The target is the DUS-like FMN-binding domain-containing protein.

Target sequence: MTVNTPLCFRGKKILAPMVRVGTLPMRLLALDYGADIVYCEELIDIKMLQCKRVINEVLETVDFVAPNERIVFRTCEREREHVVFQMGSADAERALAVAKLVESDVAGIDINMGCPKEYSTKASGF

Starting binder: GYVLFVVRVEEEKKEEDGLTELTQYFYVLDLETNEEKKGAVILIYPEDGDPEDNLIEMKLIKLQ

In silico complex, binder last:
């Protein structure tokens, strides 16, 4: 199997994206229940752009850490070929920048342009 | 393909020896079987901390 096989949604069991329940522990639990694709909670492009990518050797995760040391996104190798990073963005250049920041750590990227309280841009076909 | 939905979350906390043990129970609707499944995660973090920012350990428990 090639490492970079594009995501295929046909015939797959998918964990729906939900606010506050799309965290890494829940995504991994969903994989234990047979999910093939798991969505993270929607993350805002501006907030992600403030982050640095840090390897957490204790948890064996990749952490995206804001300047105030808050963890904005956390993922791990076990879900790398299953997780879809969902972002809110209203600006194509910011969306591309966030995509480049996370692309090696996730299986797909989904951009949401419809959030009324957050900046978002949704790109189809990721 | 089918979709899994989290339909309810319940939490309980225990604090001991300067650590918080947060147990989150997830109730997940499996549309393929139309059954509700239950799982839990246990998050260990410092008593004065946060389960995301200060996570020390996570344990996953597949229930029914």
């Amino acid at each position: 199997m090639t490492v970079n096989t594009p995501l295929c949604f046909r015939g797959k069991k998918i964990l729906a994206p939900m606010v506050r329940v799309g965290t890494l522990p829940m995504r991994l639990l969903a994989l234990d229940y047979g999910a093939d694709i798991v969505y993270c909670e929607e993350l805002i492009d501006i907030k992600m752009l403030q982050c640095k990518r840090v390897i957490n050797e204790v948890l064996e995760t990749v952490d995206f850490v804001a300047p105030n040391e808050r963890i904005v996104f956390r993922t791990c190798e076990r879900e790398r070929e299953h997780v879809v990073f969902q972002m809110g963005s209203a600006d194509a250049e910011r969306a591309l920048a966030v995509a480049k920041l996370v692309e090696s750590d996730v299986a797909g990227i989904d951009i949401n342009m419809g959030c009324p309280k957050e900046y978002s841009t949704k790109a189809s076909g990721f | 393909g089918y979709v899994l939905f989290v339909v309810r979350v319940e939490e309980e906390k225990k604090e001991e020896d300067g650590l918080t043990e947060l147990t989150q129970y997830f109730y997940v609707l499996d549309l393929e079987t139309n059954e509700e499944k239950k799982g839990a995660v246990i998050l260990i973090y410092p008593e004065d901390g946060d389960p995301e920012d200060n996570l020390i350990e996570m344990k996953l428990i597949k229930l029914q």

All structures and binding outcomes here are computational predictions, not measurements.

## Candidate 1

Problem: What does D53Y do to affinity, taking the starting binder as the baseline?

Solution: It lowers predicted affinity. The binder's loop residue Asp53 forms a salt bridge with target Arg70 and hydrogen-bonds to the backbone of target Ile71. With tyrosine, the binder cannot be placed reliably, so any explanation is tentative, but the ring may be too bulky.

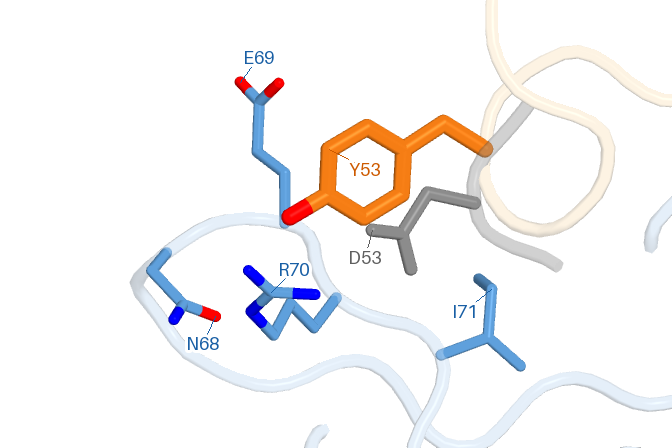
D53Y near target Asn68, Glu69, Arg70 and Ile71, with the old side chain gray, the new one orange and target residues blue. Only one of the repeated predictions is pictured each time, with dashes for its possible hydrogen bonds; a bond that most other predictions lack is treated as absent in the text.

## Candidate 2

Problem: How does L4F change affinity for the target?

Solution: Predicted affinity stays about the same. Leu4, in the binder's first strand, rests against target Lys13, Leu15 and Ala35, and its backbone pairs with target Ile14 and Ala16. Phenylalanine, also hydrophobic, preserves all this and reaches target Gly34, to no evident benefit.

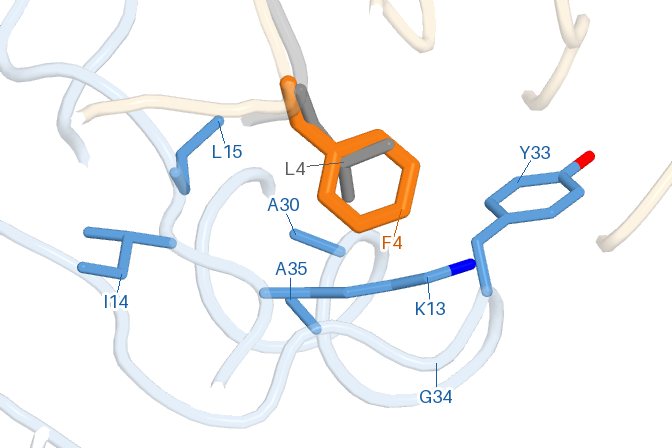
L4F with target Lys13, Leu15, Gly34 and Ala35.

## Candidate 3

Problem: True or false: L4S weakens binding.

Solution: False; computed binding barely shifts. The small, polar serine only grazes target Ile14, and binder Phe5 and Val6 lose some packing. A new salt bridge from binder Glu11 to target Arg20 may compensate.

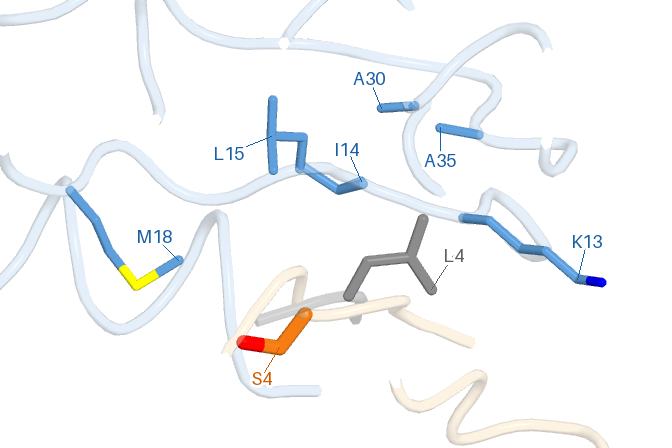
L4S with target Lys13, Ile14, Leu15 and Ala35.

## Candidate 4

Problem: How would D53Q change engagement with the target?

Solution: Modelled engagement is essentially unchanged. Glutamine gives up the salt bridge, but lies against target Arg70 and Ile71 and keeps the hydrogen bond to the latter's backbone. Lost charge alone therefore seems unlikely to explain the tyrosine result.

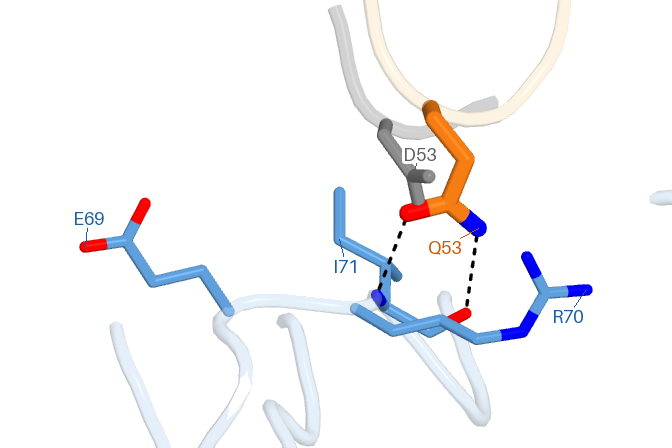
D53Q with target Glu69, Arg70 and Ile71.

## Candidate 5

Problem: The D30Q candidate and the baseline bind about equally. True or false?

Solution: False; the candidate is predicted to bind far worse. Asp30, in the binder's second strand, forms a salt bridge with target Lys13, which neutral glutamine cannot reproduce. That pairing may be an anchor, although the candidate yields no dependable binding arrangement to inspect.

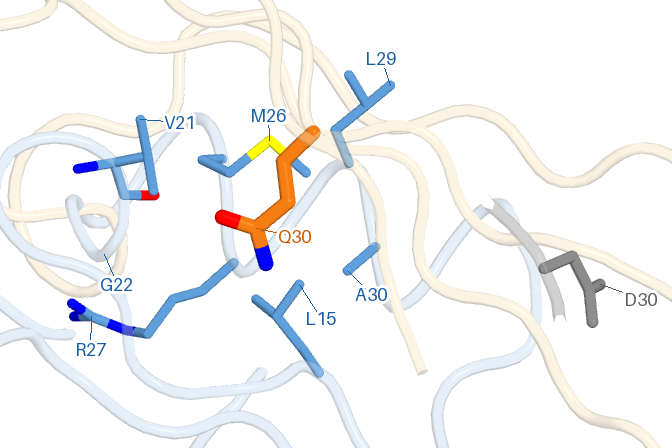
D30Q laid onto the baseline's pose, with target Leu15, Val21, Met26 and Leu29.

## Candidate 6

Problem: Does V28F make the binder bind better?

Solution: Yes, predicted binding goes up, and this becomes the baseline. Val28, in the binder's second strand, scarcely reaches target Met26. Phenylalanine contacts Met26, Leu29, Ala30 and Tyr33 along a target helix. Its ring probably fills hydrophobic space that valine leaves empty, outweighing the contact lost between binder Leu4 and target Leu15.

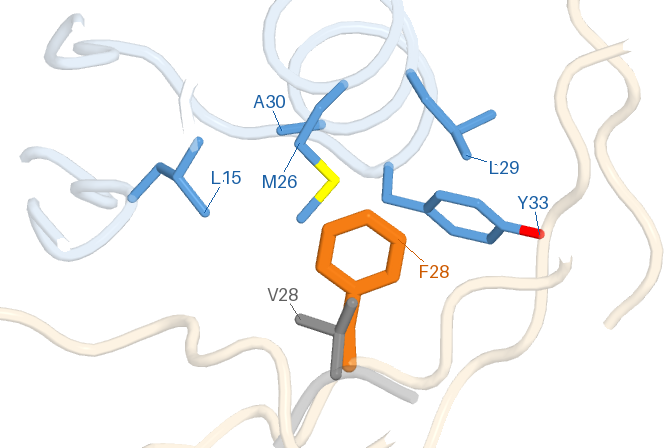
V28F with target Leu15, Met26, Leu29, Ala30 and Tyr33.

## Candidate 7

Problem: What does V41A do to affinity?

Solution: It leaves predicted affinity about where it is. Val41, in the binder's third strand, touches target Pro25 and Leu29, while the shorter alanine reaches only the proline. Binder Phe26 gains contact with that proline as binder Leu43 loses it, suggesting adaptable packing.

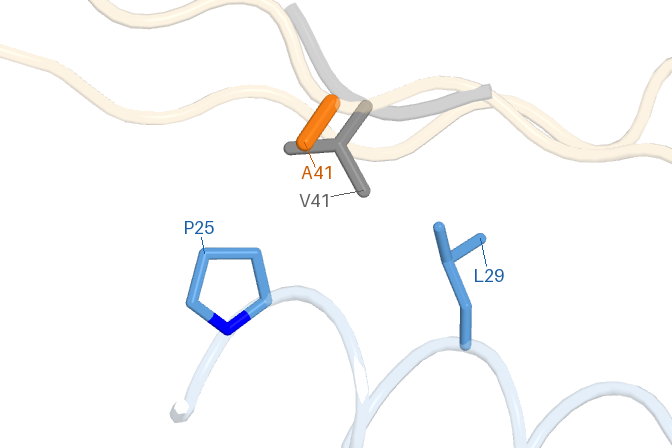
V41A with target Pro25 and Leu29.

## Candidate 8

Problem: How does L55I change affinity?

Solution: It is expected to make little difference. At this binder loop position, leucine and isoleucine both lean on target Leu59, consistent with their similar size and hydrophobicity. Nearby, binder Glu52 trades a hydrogen bond to target Arg74 for a salt bridge with target Arg70.

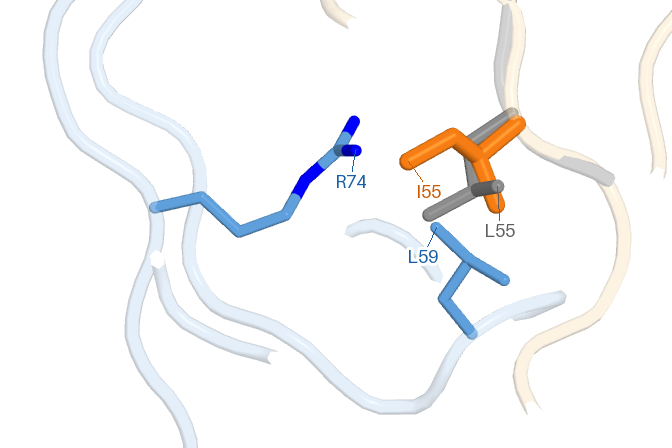
L55I with target Leu59 and Arg74.

## Candidate 9

Problem: True or false: N54W weakens binding.

Solution: False; predicted binding hardly moves. Neither asparagine nor tryptophan at this binder loop position makes lasting contact with the target, so the large ring apparently goes unused.

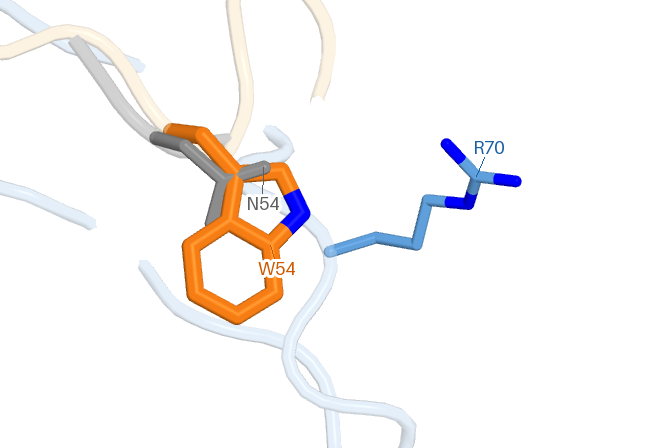
N54W with target Arg70.

## Candidate 10

Problem: How would L63F change engagement with the target?

Solution: It weakens modelled engagement. Leu63, in the binder's tail, hydrogen-bonds through its backbone to target Tyr33. Phenylalanine keeps that bond, but neighbouring binder Gln64 loses its own to the same tyrosine. The bulkier side chain may disturb how the tail lies.

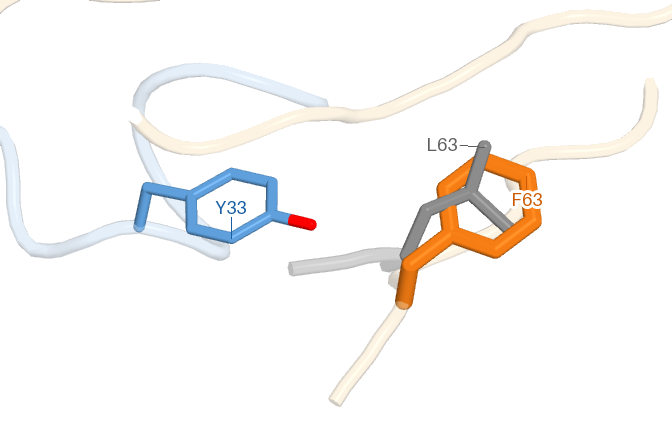
L63F with target Tyr33.

## Candidate 11

Problem: The L55F candidate and the baseline bind about equally. True or false?

Solution: True, as computed. The ring retains leucine's contact with target Leu59 and extends to target Pro25 and Arg74. Losses elsewhere may offset this: binder Phe28 parts from target Ala30, and binder Met58 exchanges target Leu24 for Leu28.

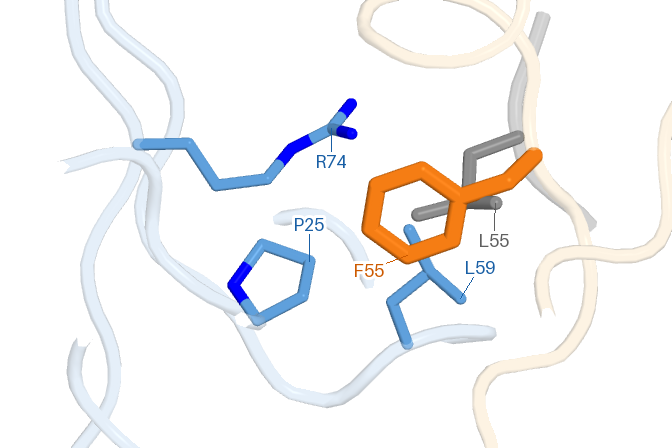
L55F with target Pro25, Leu59 and Arg74.

## Candidate 12

Problem: Does N54E make the binder bind better?

Solution: No, predicted binding stays about the same. Although target Arg70 offers an opposite charge nearby, glutamate finds no steady partner, just like the asparagine it replaces.

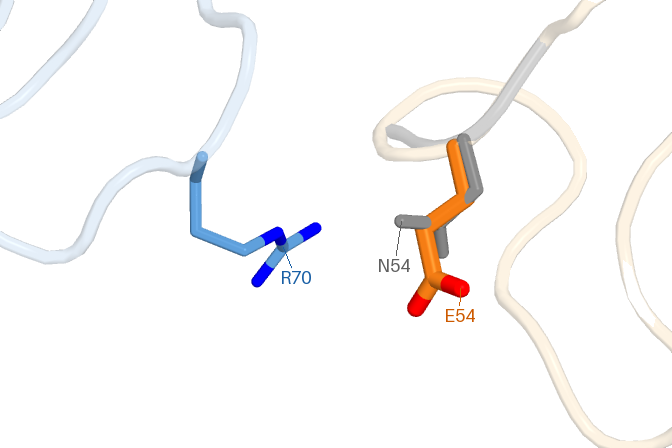
N54E with target Arg70.

## Candidate 13

Problem: What does I56Y do to affinity?

Solution: It leaves computed affinity largely alone. Ile56, in the binder's fourth strand, only brushes target Val58 and Leu59. Tyrosine does no more, suggesting a peripheral position where extra size adds little.

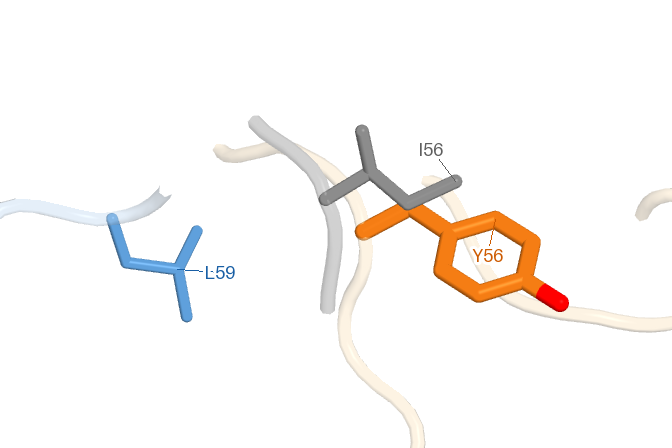
I56Y with target Leu59.

## Candidate 14

Problem: How does Q64N change affinity?

Solution: It is predicted to raise affinity, and it joins V28F in the baseline. The binder's terminal Gln64 makes a backbone hydrogen bond to target Tyr33, whereas asparagine, a shorter amide, has only glancing contact there. The contacts do not explain the gain.

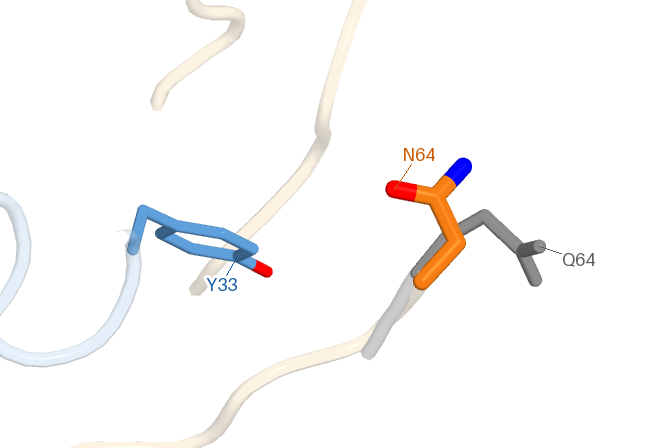
Q64N with target Tyr33.

## Candidate 15

Problem: True or false: E52I weakens binding.

Solution: False; modelled binding barely shifts. This binder loop residue hydrogen-bonds to target Arg74 through its backbone, so the bond survives removal of the charge. Isoleucine adds contact with target Ile71, while binder Leu4 loses contact with target Lys13.

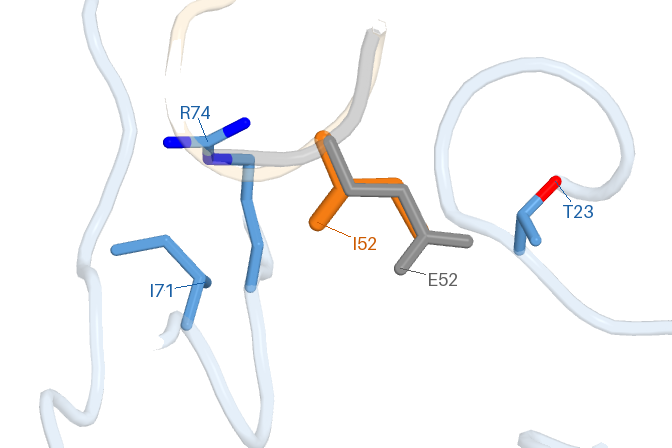
E52I with target Thr23, Ile71 and Arg74.

## Candidate 16

Problem: How would G39P change engagement with the target?

Solution: It greatly weakens predicted engagement. Gly39, in the binder's third strand, hardly meets target Leu29 and Tyr33. Proline presses against both, but that tyrosine loses its packing with binder Phe28 and its hydrogen bond with the backbone of binder Lys38. Binder Leu60 also leaves target Pro25. Rigid and lacking a backbone NH, proline may distort the strand or crowd the target helix.

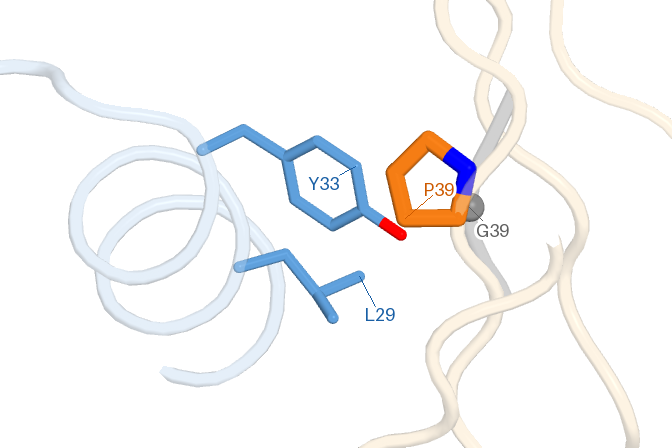
G39P with target Leu29 and Tyr33.

## Candidate 17

Problem: With Q64N now present, the L55F candidate and the baseline bind about equally. True or false?

Solution: True; predicted binding is again similar. Phenylalanine reaches beyond target Leu59 to Pro25 and Arg74, this time at no cost to binder Phe28. The contact Phe28 loses in candidate 11 is thus unlikely to be the whole explanation, and the added packing may simply be worth little.

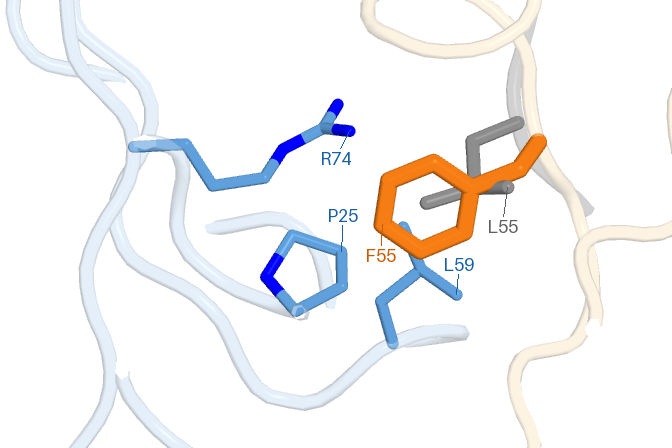
L55F with target Pro25, Leu59 and Arg74.

## Candidate 18

Problem: Does L4F make the current baseline bind better?

Solution: No, computed binding stays about level. Binder Leu4 now rests on target Lys13, and phenylalanine adds target Leu15, Tyr33 and Ala35 with the same backbone pairing. Together with the serine result, this suggests that side-chain size matters little here.

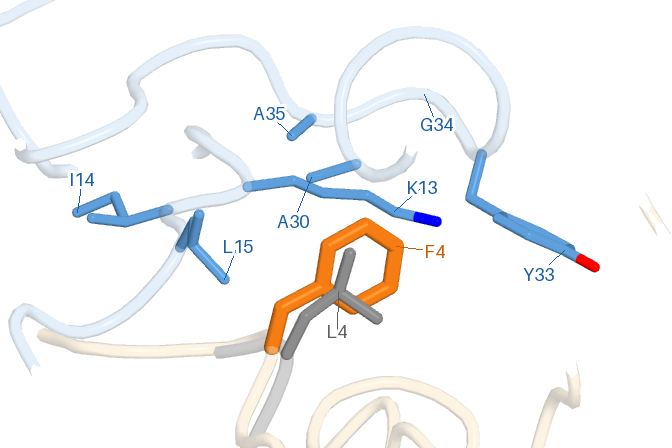
L4F with target Lys13, Leu15, Tyr33 and Ala35.

## Candidate 19

Problem: What does V3T do to affinity?

Solution: It raises predicted affinity greatly and is kept. Val3, in the loop before the binder's first strand, only skims target Ile14. Threonine is similar in shape but carries a hydroxyl, and both its side chain and its backbone hydrogen-bond to the backbone of that isoleucine. These bonds plausibly extend and secure the pairing made by binder Leu4.

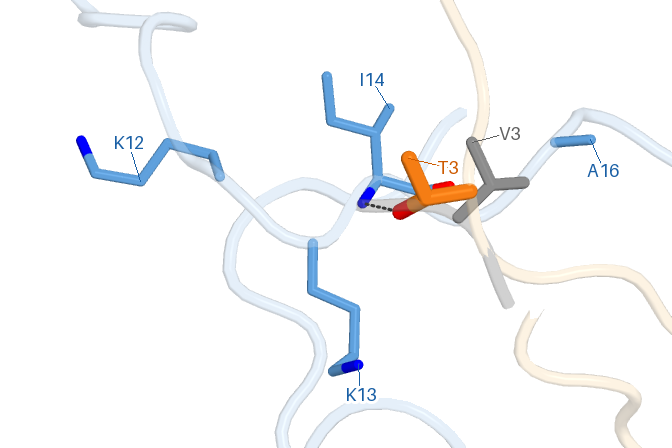
V3T with target Lys12, Lys13, Ile14 and Ala16.

## What the target wants

The best design carries V3T, V28F and Q64N. Its interface is modelled with confidence, and it is predicted to bind far better than the start.

Final binder: GYTLFVVRVEEEKKEEDGLTELTQYFYFLDLETNEEKKGAVILIYPEDGDPEDNLIEMKLIKLN

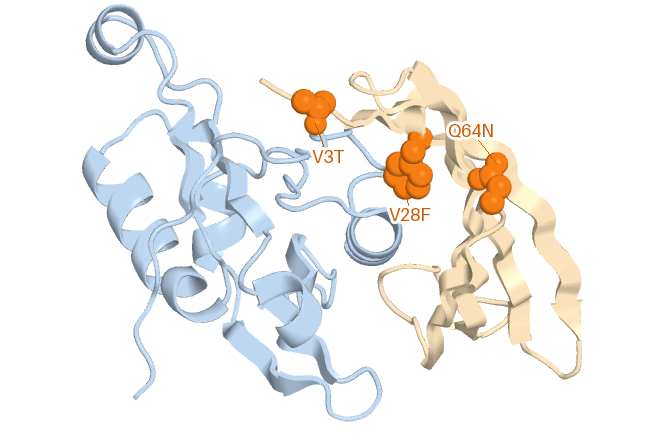
The final complex, with the target pale blue, the binder pale orange and side chains that differ from the start as orange spheres.

The predictions favor a hydrophobic binder face against the target helix from Pro25 to Tyr33. An aromatic ring at binder position 28 serves better than valine, alongside binder Phe26, Val41 and Leu60. Polar contacts complete the interface: binder Thr3 offers a hydroxyl to the backbone of target Ile14, and binder Asp30 offers a negative charge to target Lys13. At binder position 53, either aspartate or glutamine supplies the hydrogen bond to target Ile71. Asparagine is preferred to glutamine at binder position 64, for unclear reasons.

In the binder, the predictions argue against proline at 39, neutral glutamine at 30, tyrosine at 53 and phenylalanine at 63. The changes tried at 4, 41, 52, 54, 55 and 56 make little difference to computed binding, even when they add contacts.